Scientist: A loop tyrosine, right after two acidic residues, stands out in this site on MOCS2A from Neoheterodontei. The binder is an antibody Fv, numbered sequentially along each chain.

The target is: MGELVKITVLFFAKSRELVGNKSSELEVKSDVRPTDLLQSIISKHNSLQILSGSLLLSINEDYVDINSEEIVSLKSGDTVAVIPPISGG

The starting design is: VH: QVQLVQSGSEVKKPGASVKVSCKASGYKFSSRLNSWVRQAPGQGLEWMGWILPIVGATKYGNNLQGRVTVTTDTSTATAYMEVRSLTSDDTAVYYCARDNFILDLYTMDVWGQGTLVTVSS VL: DVVMTQSPLSLPVTLGQPASISCRSSQSLDDDDLEDLVNWFQQRPGQSPRRLIYKLSDRDSGVPDRFSGSGSGTTFTLKISRVEAEDVGIYYCMQTLDYMLTFGQGTKVEIK

The predicted pose of the binder on its target:
């Protein structure tokens, strides 16, 4: 059984522009792969789809590898940040 | 306890390169930025660049473009900063620092002890 | 690139009295979240820099409450409400706009 937890999603730069808010609240399964977590966020905020192949993710201030198959454990009150692509400069 | 320990001082000739190491402990090295800052004698702080090891992204200051390379070895939790084509203007103390400024949370919250690089003919 | 300009560059102060350091950005930081990009650092003689203030006004762990940061637009201020002997050193503002980090020139605080 997947337990649902309530997380705060933070948006920065282009992702904030596309969503129209600095933050959002989302209920997700407590044990997820990073890619599944990202898809849940994009499902709620469809405007992010145009960046989907290039977004960075962090959980509680730690950047995560989107492509990791390792399950992350979330709890209510956790923060997840959606970060647009970093370009050189 | 979070620590950044840098390699020892170096003396170099103009035209040479220098590579300074910064070994991290007490945190998940690959999931935080590593930033580099230098300070010439009697001068202020100058940001050089950063690297985010988990994805390999880098950014460099405009004054040093083309001469500075920041890299990491995640298996040893060590960041490296290299300056090529040294001149006497590159004489400075070089610092590494842990960073997470992209999230607007905390910038350069832990600093290494500094590495003096002296460039003299 | 954003340039951060500090004033004064040298600040002799009397123990127990307030001190104020100003930092001005060449680019307006009026947006609600851009002011959060301003940080303050302290460098005591012979030591590595230490973070004092981040996100404009938040004190780092272990920083006494006599330190405070504020500002908006292009002007940002670090205040020390009551200067103590341990506060001697050089203070730097720094901003992080566009993934670039830029320090001010530094303000040297000394006891007169």
């Amino acid at each position: 059984m997947g337990e649902l937890v309530k997380i705060t999603v933070l948006f920065f730069a282009k992702s904030r522009e596309l969503v129209g808010n600095k933050s959002s609240e989302l209920e997700v399964k407590s044990d997820v792969r990073p890619t599944d977590l990202l898809q849940s966020i994009i499902s709620k905020h469809n405007s992010l789809q145009i960046l989907s192949g290039s977004l960075l993710l962090s959980i509680n201030e730690d950047y995560v590898d989107i492509n990791s198959e390792e399950i992350v454990s979330l709890k209510s009150g956790d923060t997840v940040a959606v970060i647009p692509p970093i370009s050189g400069g | 306890q979070v620590q950044l320990v840098q390699s020892g001082s170096e003396v170099k000739k103009p035209g040479a390169s220098v590579k300074v190491s910064c070994k991290a402990s007490g945190y998940k090295f690959s999931s935080r930025l590593n930033s580099w800052v230098r300070q010439a004698p009697g001068q202020g702080l100058e940001w050089m660049g950063w690297i985010l090891p988990i994805v390999g992204a880098t950014k460099y200051g405009n004054n040093l473009q083309g001469r500075v390379t920041v890299t990491t070895d995640t298996s040893t939790a060590t960041a490296y900063m290299e300056v090529r084509s040294l001149t006497s203007d590159d004489t400075a103390v070089y610092y590494c620092a842990r960073d997470n400024f992209i999230l607007d949370l905390y910038t350069m919250d832990v600093w290494g002890q500094g590495t003096l690089v002296t460039v003299s003919s | 690139d954003v340039v951060m300009t500090q004033s004064p560059l040298s600040l002799p102060v009397t123990l127990g009295q307030p001190a104020s350091i100003s930092c001005r950005s060449s680019q307006s930081l009026d947006d609600d979240d851009l002011e959060d990009l301003v940080n303050w650092f302290q460098q005591r003689p012979g030591q590595s820099p230490r973070r004092l203030i981040y996100k404009l006004s938040d004190r780092d762990s272990g920083v006494p409450d006599r330190f405070s940061g504020s500002g908006s637009g292009t002007t940002f201020t670090l205040k020390i409400s009551r200067v103590e002997a341990e506060d001697v050193g050089i203070y730097y503002c720094m901003q992080t706009l566009d993934y670039m980090l830029t320090f001010g020139q530094g303000t040297k605080v000394e006891i007169k």

How do they meet?

Colleague: Every structure and binding effect here comes from computation, not measurement. That tyrosine, target Y63, lies against heavy-chain L52 and I54 and shares a backbone hydrogen bond with heavy-chain S31. Heavy-chain R32 engages target E61 and D62. Heavy-chain CDR3 covers target F12 and I83, heavy-chain W50 and light-chain Y99 meet target I86, and light-chain D33 pairs with target R16. Each trial is compared with the parent, the best design so far.

Scientist: Heavy-chain S31Y with light-chain D33N: keep or toss, binding-wise?

Colleague: Toss; predicted binding worsens. These CDR1 positions supply the backbone bond to target Y63 and the salt bridge to target R16. The variant cannot be placed reliably, so its contacts are unknown.

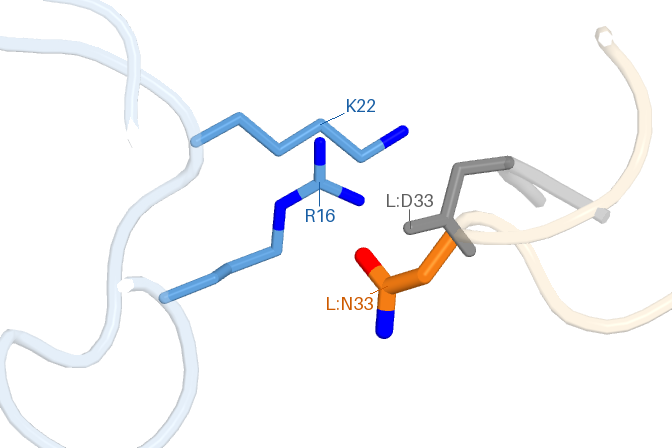
Light-chain D33N on the parent's pose near target R16 and K22, with the old side chain gray, the new orange and target residues blue. In every panel, a dashed line is a polar contact in that particular model; some don't hold up in repeat predictions, and the text doesn't count them.

Scientist: What is your best estimate for heavy-chain Y106K with light-chain D33W: does it strengthen, weaken or preserve binding?

Colleague: Roughly preserves it, by this prediction, so the parent stays. Heavy-chain position 106 loses its hydrogen bond to target E61, and heavy-chain D104 leaves target F12. The tryptophan trades a salt bridge for packing against target R16 and E17, which may compensate.

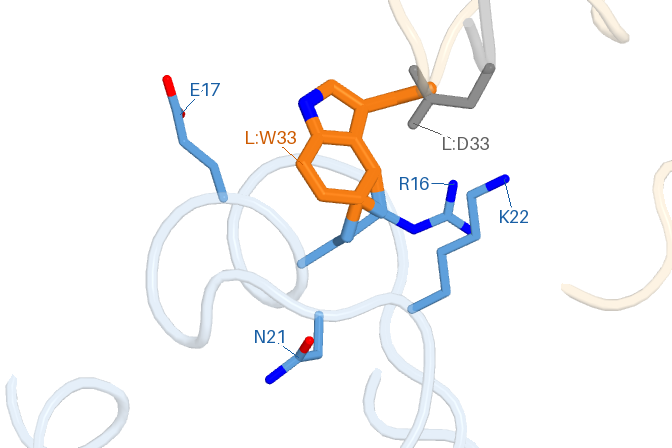
Light-chain D33W near target R16 and E17, with the parent laid onto the new pose.

Scientist: Describe the binding consequence of heavy-chain R32K with I102F.

Colleague: None, or nearly so, as modelled; neither is carried forward. Lysine retains the bond to target E61's backbone and the salt bridge to D62, suggesting either positive side chain can serve. Phenylalanine meets target S58, E61 and A81 instead of I83.

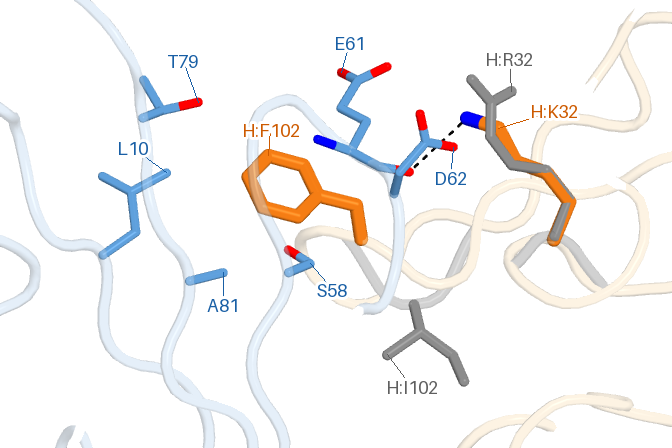
Heavy-chain I102F and R32K near target S58, E61, D62 and A81, with the parent laid onto the new pose.

Scientist: Heavy-chain L33F with I54V: keep or toss?

Colleague: Keep; predicted binding improves, and this becomes the parent. The CDR1 leucine only grazes target Y63, whereas phenylalanine rests against both Y63 and I86. In CDR2, valine retains contact with target Y63, V64 and D65, while elsewhere heavy-chain D104 leaves target F12. The ring plausibly fills a hydrophobic gap, though neither substitution is tested alone.

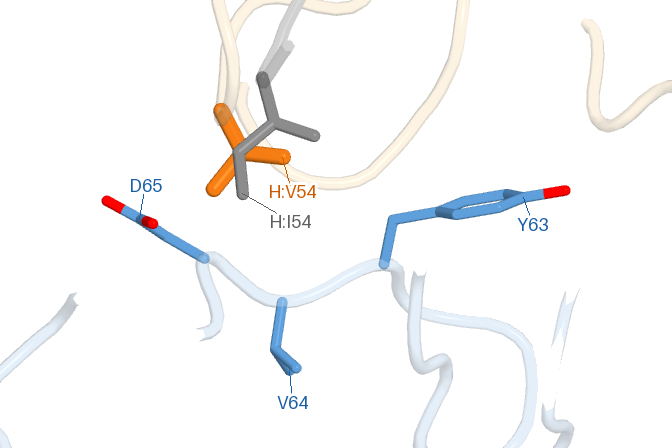
Heavy-chain I54V beside target Y63, V64 and D65.

Scientist: Would heavy-chain F33Y with N100R strengthen, weaken or preserve binding?

Colleague: Weaken it greatly, by this prediction. Tyrosine adds a hydrogen bond to target Y63. Arginine forms a salt bridge with target E61 but gives up the CDR3 asparagine's hydrogen bonds to target E61 and Y63, and heavy-chain V54 loses Y63 too. New polar contacts may not repay a disturbed fit.

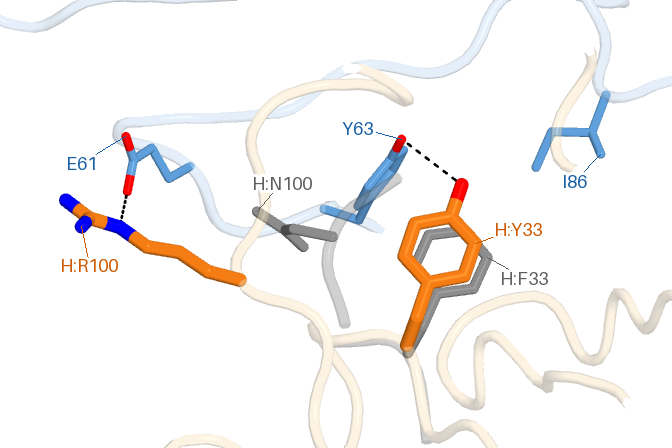
Heavy-chain F33Y and N100R with target E61, Y63 and I86.

Scientist: A verdict on heavy-chain R32G with light-chain Y99P?

Colleague: Decline, predicted to be steep, with no dependable pose. Glycine removes the charge that pairs with target D62, and proline removes the light-chain CDR3 ring lying against target I86. Either could matter.

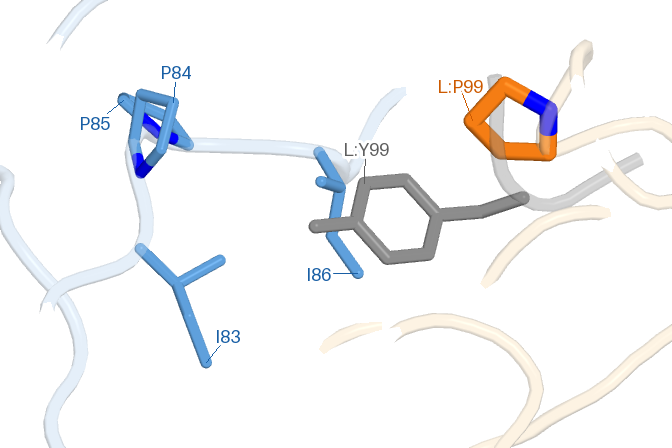
Light-chain Y99P near target I83, P84, P85 and I86.

Scientist: Keep or toss heavy-chain S31N with Y106E?

Colleague: Toss; modelled binding worsens. Asparagine still reaches target D62 and Y63, but the backbone-to-backbone bond disappears. Glutamate loses the tyrosine's contact with target E61, perhaps through charge repulsion. Heavy-chain K28 gains a salt bridge to target D62 and heavy-chain L52 reaches target L56, apparently without making up the difference.

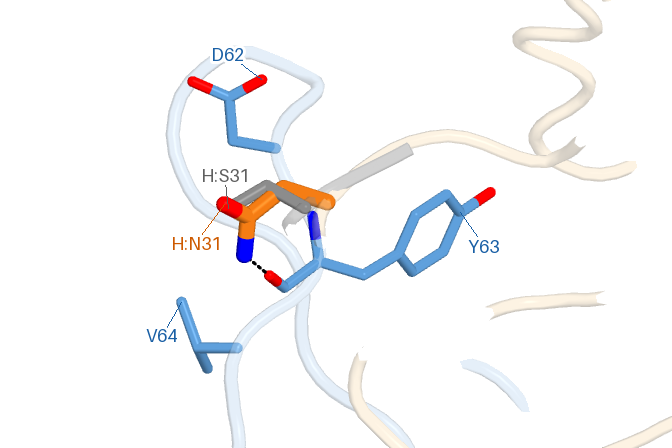
Heavy-chain S31N beside target D62, Y63 and V64.

Scientist: Your best estimate for light-chain D33S with Y99F?

Colleague: Binding is predicted to be about preserved, and the parent stays. Serine touches target R16 but loses the salt bridge and the parent's bond to target A13's backbone. Phenylalanine holds target I86 and adds I83. Neither the aspartate's charge nor the tyrosine's hydroxyl seems essential in this pairing.

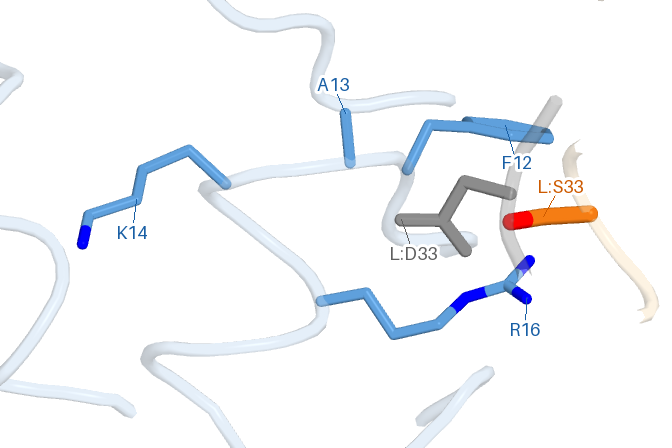
Light-chain D33S near target A13 and R16.

Scientist: Heavy-chain R32D with light-chain D32Q?

Colleague: Decline, and a large one as computed. No trustworthy pose emerges. Light-chain D32 only brushes target R16, while heavy-chain R32 faces target E61 and D62, so an acid replacing that arginine would probably be repelled.

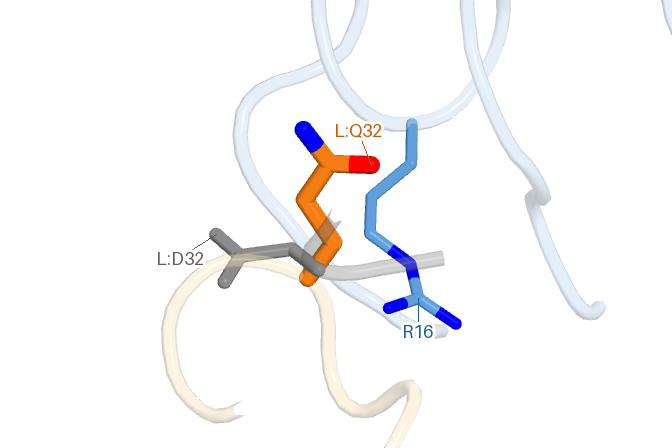
Light-chain D32Q beside target R16.

Scientist: Heavy-chain T58V with light-chain Y99I: keep or toss?

Colleague: Toss; expected binding worsens. The CDR2 valine turns a marginal contact with target G89 into packing and a backbone hydrogen bond, and isoleucine still meets target I86. These contacts do not explain the decline.

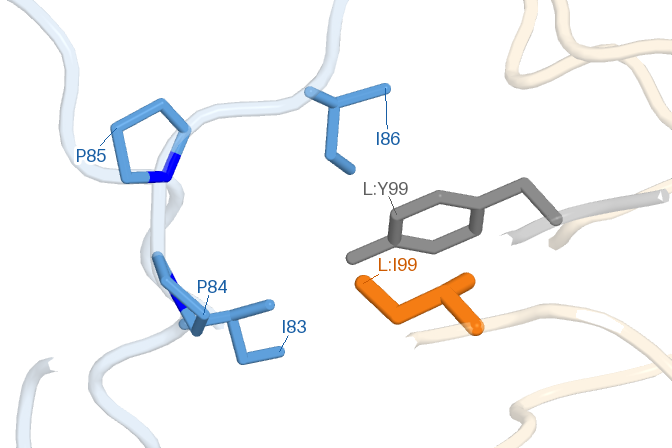
Light-chain Y99I near target I83, P84, P85 and I86.

Scientist: Does heavy-chain S31N with I102M strengthen, weaken or preserve binding?

Colleague: Weakens it, by this prediction. This time asparagine retains the backbone pairing with target Y63, so breaking that bond cannot explain both S31N trials. Methionine keeps target F12 but loses I83, possibly leaving that hydrophobic patch less well covered.

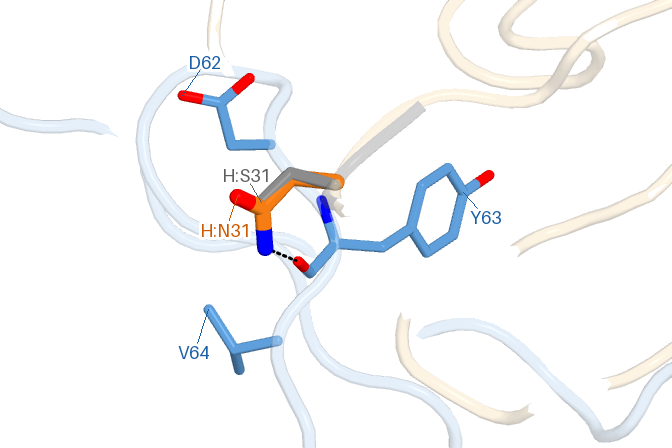
Heavy-chain S31N with target D62, Y63 and V64.

Scientist: Sum up heavy-chain S31I with K59T.

Colleague: Decline, predicted to be severe, and the variant has no reliable placement. The CDR2 lysine only skims target S87 and G89, whereas the serine bonds to target Y63's backbone. Branched isoleucine lacks that hydroxyl and may crowd the close approach.

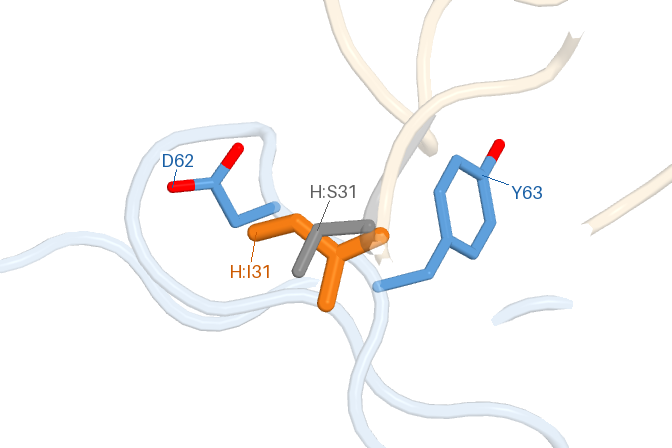
Heavy-chain S31I laid onto the parent's pose near target D62 and Y63.

Scientist: Heavy-chain F33E with light-chain D33M: keep or toss?

Colleague: Toss; predicted binding worsens sharply. Glutamate hydrogen-bonds to target Y63 but loses I86, and heavy-chain S31 loses its backbone pairing with target Y63. Methionine swaps the salt bridge for a backbone bond to target R16 and packing against R16 and G20. A charge probably suits the space between target Y63 and I86 poorly.

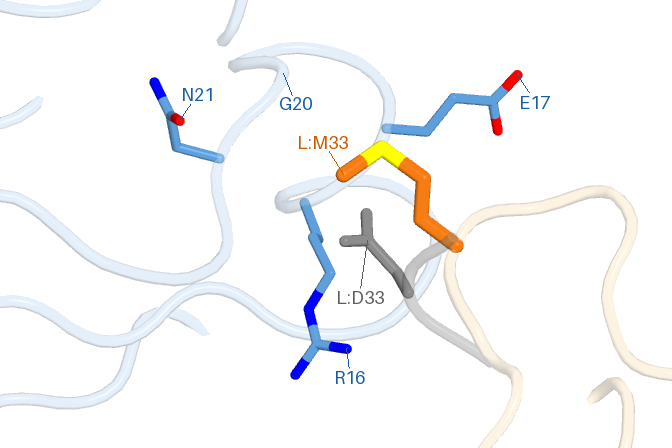
Light-chain D33M near target R16 and G20, with the parent laid onto the new pose.

Scientist: How do you estimate heavy-chain Y106F with light-chain Y99L affects binding?

Colleague: Weakens it greatly, as modelled. Phenylalanine does not sustain the tyrosine's contact with target E61, while leucine still touches target I86. That hardly accounts for so large a drop, since the heavy-chain Y106K variant also loses that contact and holds level.

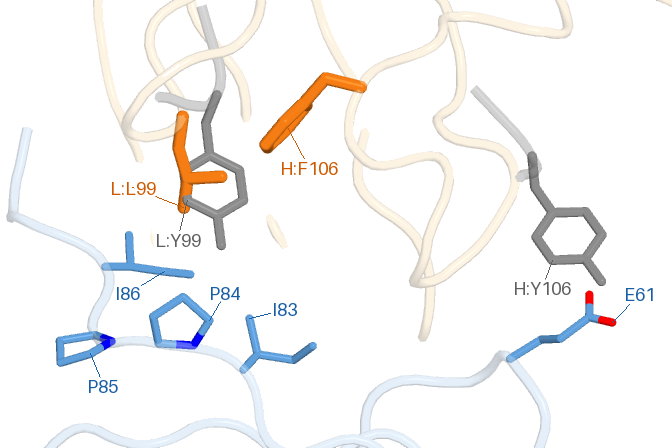
Light-chain Y99L and heavy-chain Y106F with target E61, I83 and I86.

Scientist: Your a verdict on heavy-chain S31R with L52A?

Colleague: Decline, a large one by prediction, with the binding geometry unresolved. Arginine brings bulk where serine approaches the target backbone, and alanine trims away a side chain resting on target Y63. Both could loosen the hold on that loop.

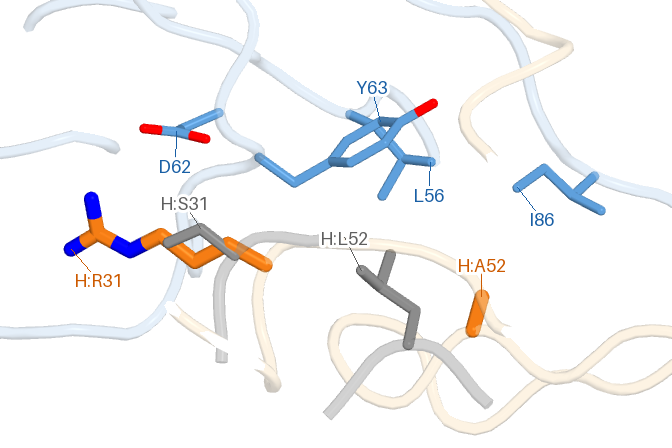
Heavy-chain S31R and L52A near target L56, D62, Y63 and I86.

Scientist: Keep or toss heavy-chain V55E with light-chain D33V?

Colleague: Toss; computed binding worsens. The CDR2 glutamate now lies against target L56, previously only grazed. The light-chain valine replaces polar bonds with packing against target F12, A13 and R16, while light-chain D32 bonds to target R16 and light-chain E35 pairs with target K22. Placing a charge against leucine may be costly, but the contacts give no clear cause.

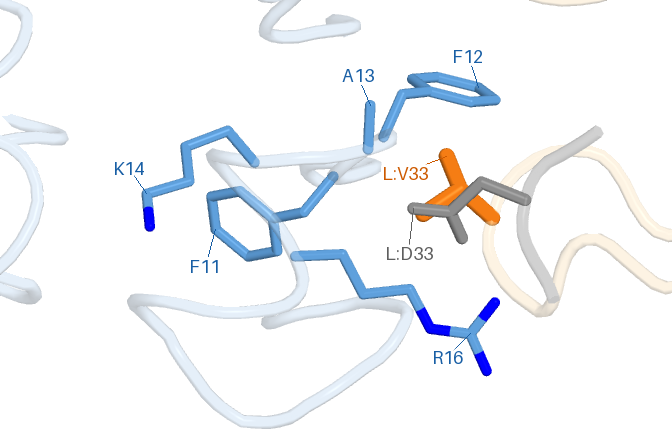
Light-chain D33V near target F12, A13 and R16.

Scientist: Would heavy-chain S31L with light-chain D33V strengthen, weaken or preserve binding?

Colleague: Weaken it greatly, by this prediction, leaving no credible pose. Valine cannot form the salt bridge to target R16, and leucine, like other larger replacements for that serine, may fit poorly against target D62 and Y63.

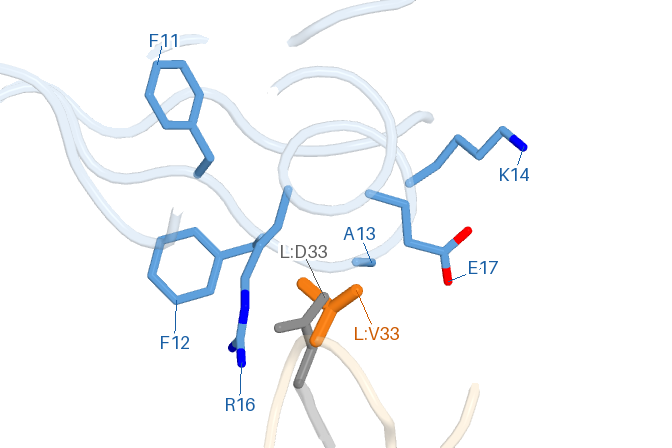
Light-chain D33V laid onto the parent's pose near target F12, A13 and R16.

Scientist: Describe heavy-chain S31G with I102Y.

Colleague: Improvement, as predicted, and both are carried forward. Glycine gives up the serine's other contacts but keeps the backbone pairing with target Y63, and heavy-chain K28 now touches target D62. Tyrosine retains target F12 and I83 and extends to A13 and P84. Less crowding and broader coverage may both help, but their shares cannot be separated.

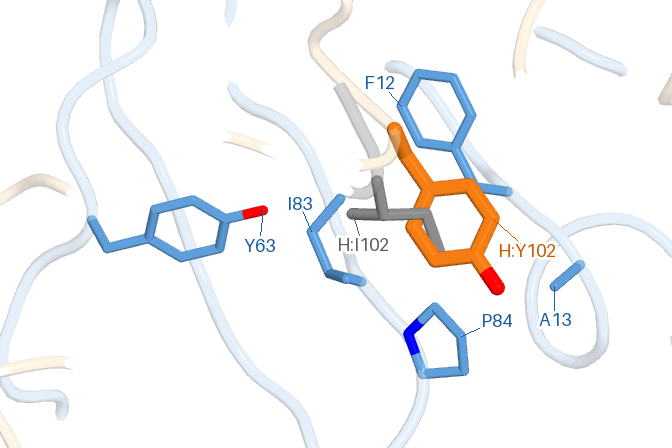
Heavy-chain I102Y with target F12, A13, I83 and P84.

Scientist: Which design is best overall?

Colleague: The one carrying heavy-chain S31G, L33F, I54V and I102Y: VH: QVQLVQSGSEVKKPGASVKVSCKASGYKFSGRFNSWVRQAPGQGLEWMGWILPVVGATKYGNNLQGRVTVTTDTSTATAYMEVRSLTSDDTAVYYCARDNFYLDLYTMDVWGQGTLVTVSS VL: DVVMTQSPLSLPVTLGQPASISCRSSQSLDDDDLEDLVNWFQQRPGQSPRRLIYKLSDRDSGVPDRFSGSGSGTTFTLKISRVEAEDVGIYYCMQTLDYMLTFGQGTKVEIK

Its predicted binding is far better than the starting design's, though the modelled interface is only moderately certain.

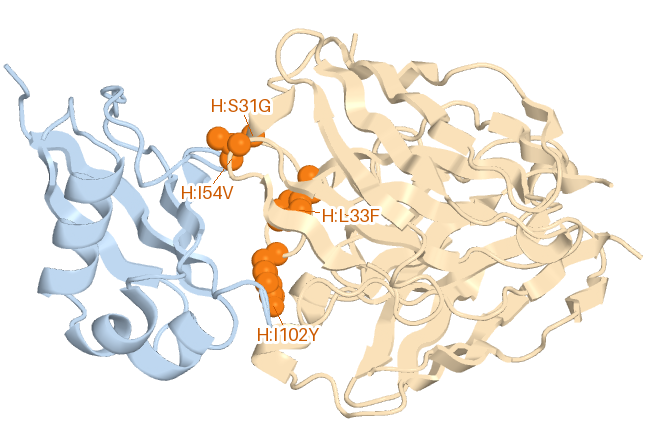
The whole final complex, with the target pale blue, the binder pale orange and side chains that differ from the start as orange spheres.

Scientist: So what does this target want from a binder?

Colleague: The substitutions come in pairs, so preferences at single positions are inferences. The predictions favor a close fit to the target loop from E61 to D65. That means a tiny residue, glycine or serine, at heavy-chain 31 for backbone pairing with target Y63, and arginine or lysine at heavy-chain 32 for target D62. Around target Y63, they favor nonpolar heavy-chain F33, L52 and V54, with heavy-chain N100 supplying hydrogen bonds.

On the hydrophobic surface formed by target F12, I83 and I86, the favored design uses heavy-chain W50, Y102 and L103, with an aromatic ring at light-chain 99. Light-chain 33 looks more tolerant, since serine and tryptophan variants hold level without the salt bridge to target R16, though no replacement there accompanies a gain.

The predictions disfavor anything larger than serine at heavy-chain 31, losing the positive charge at heavy-chain 32, polar groups at heavy-chain 33, and nonaromatic residues at light-chain 99.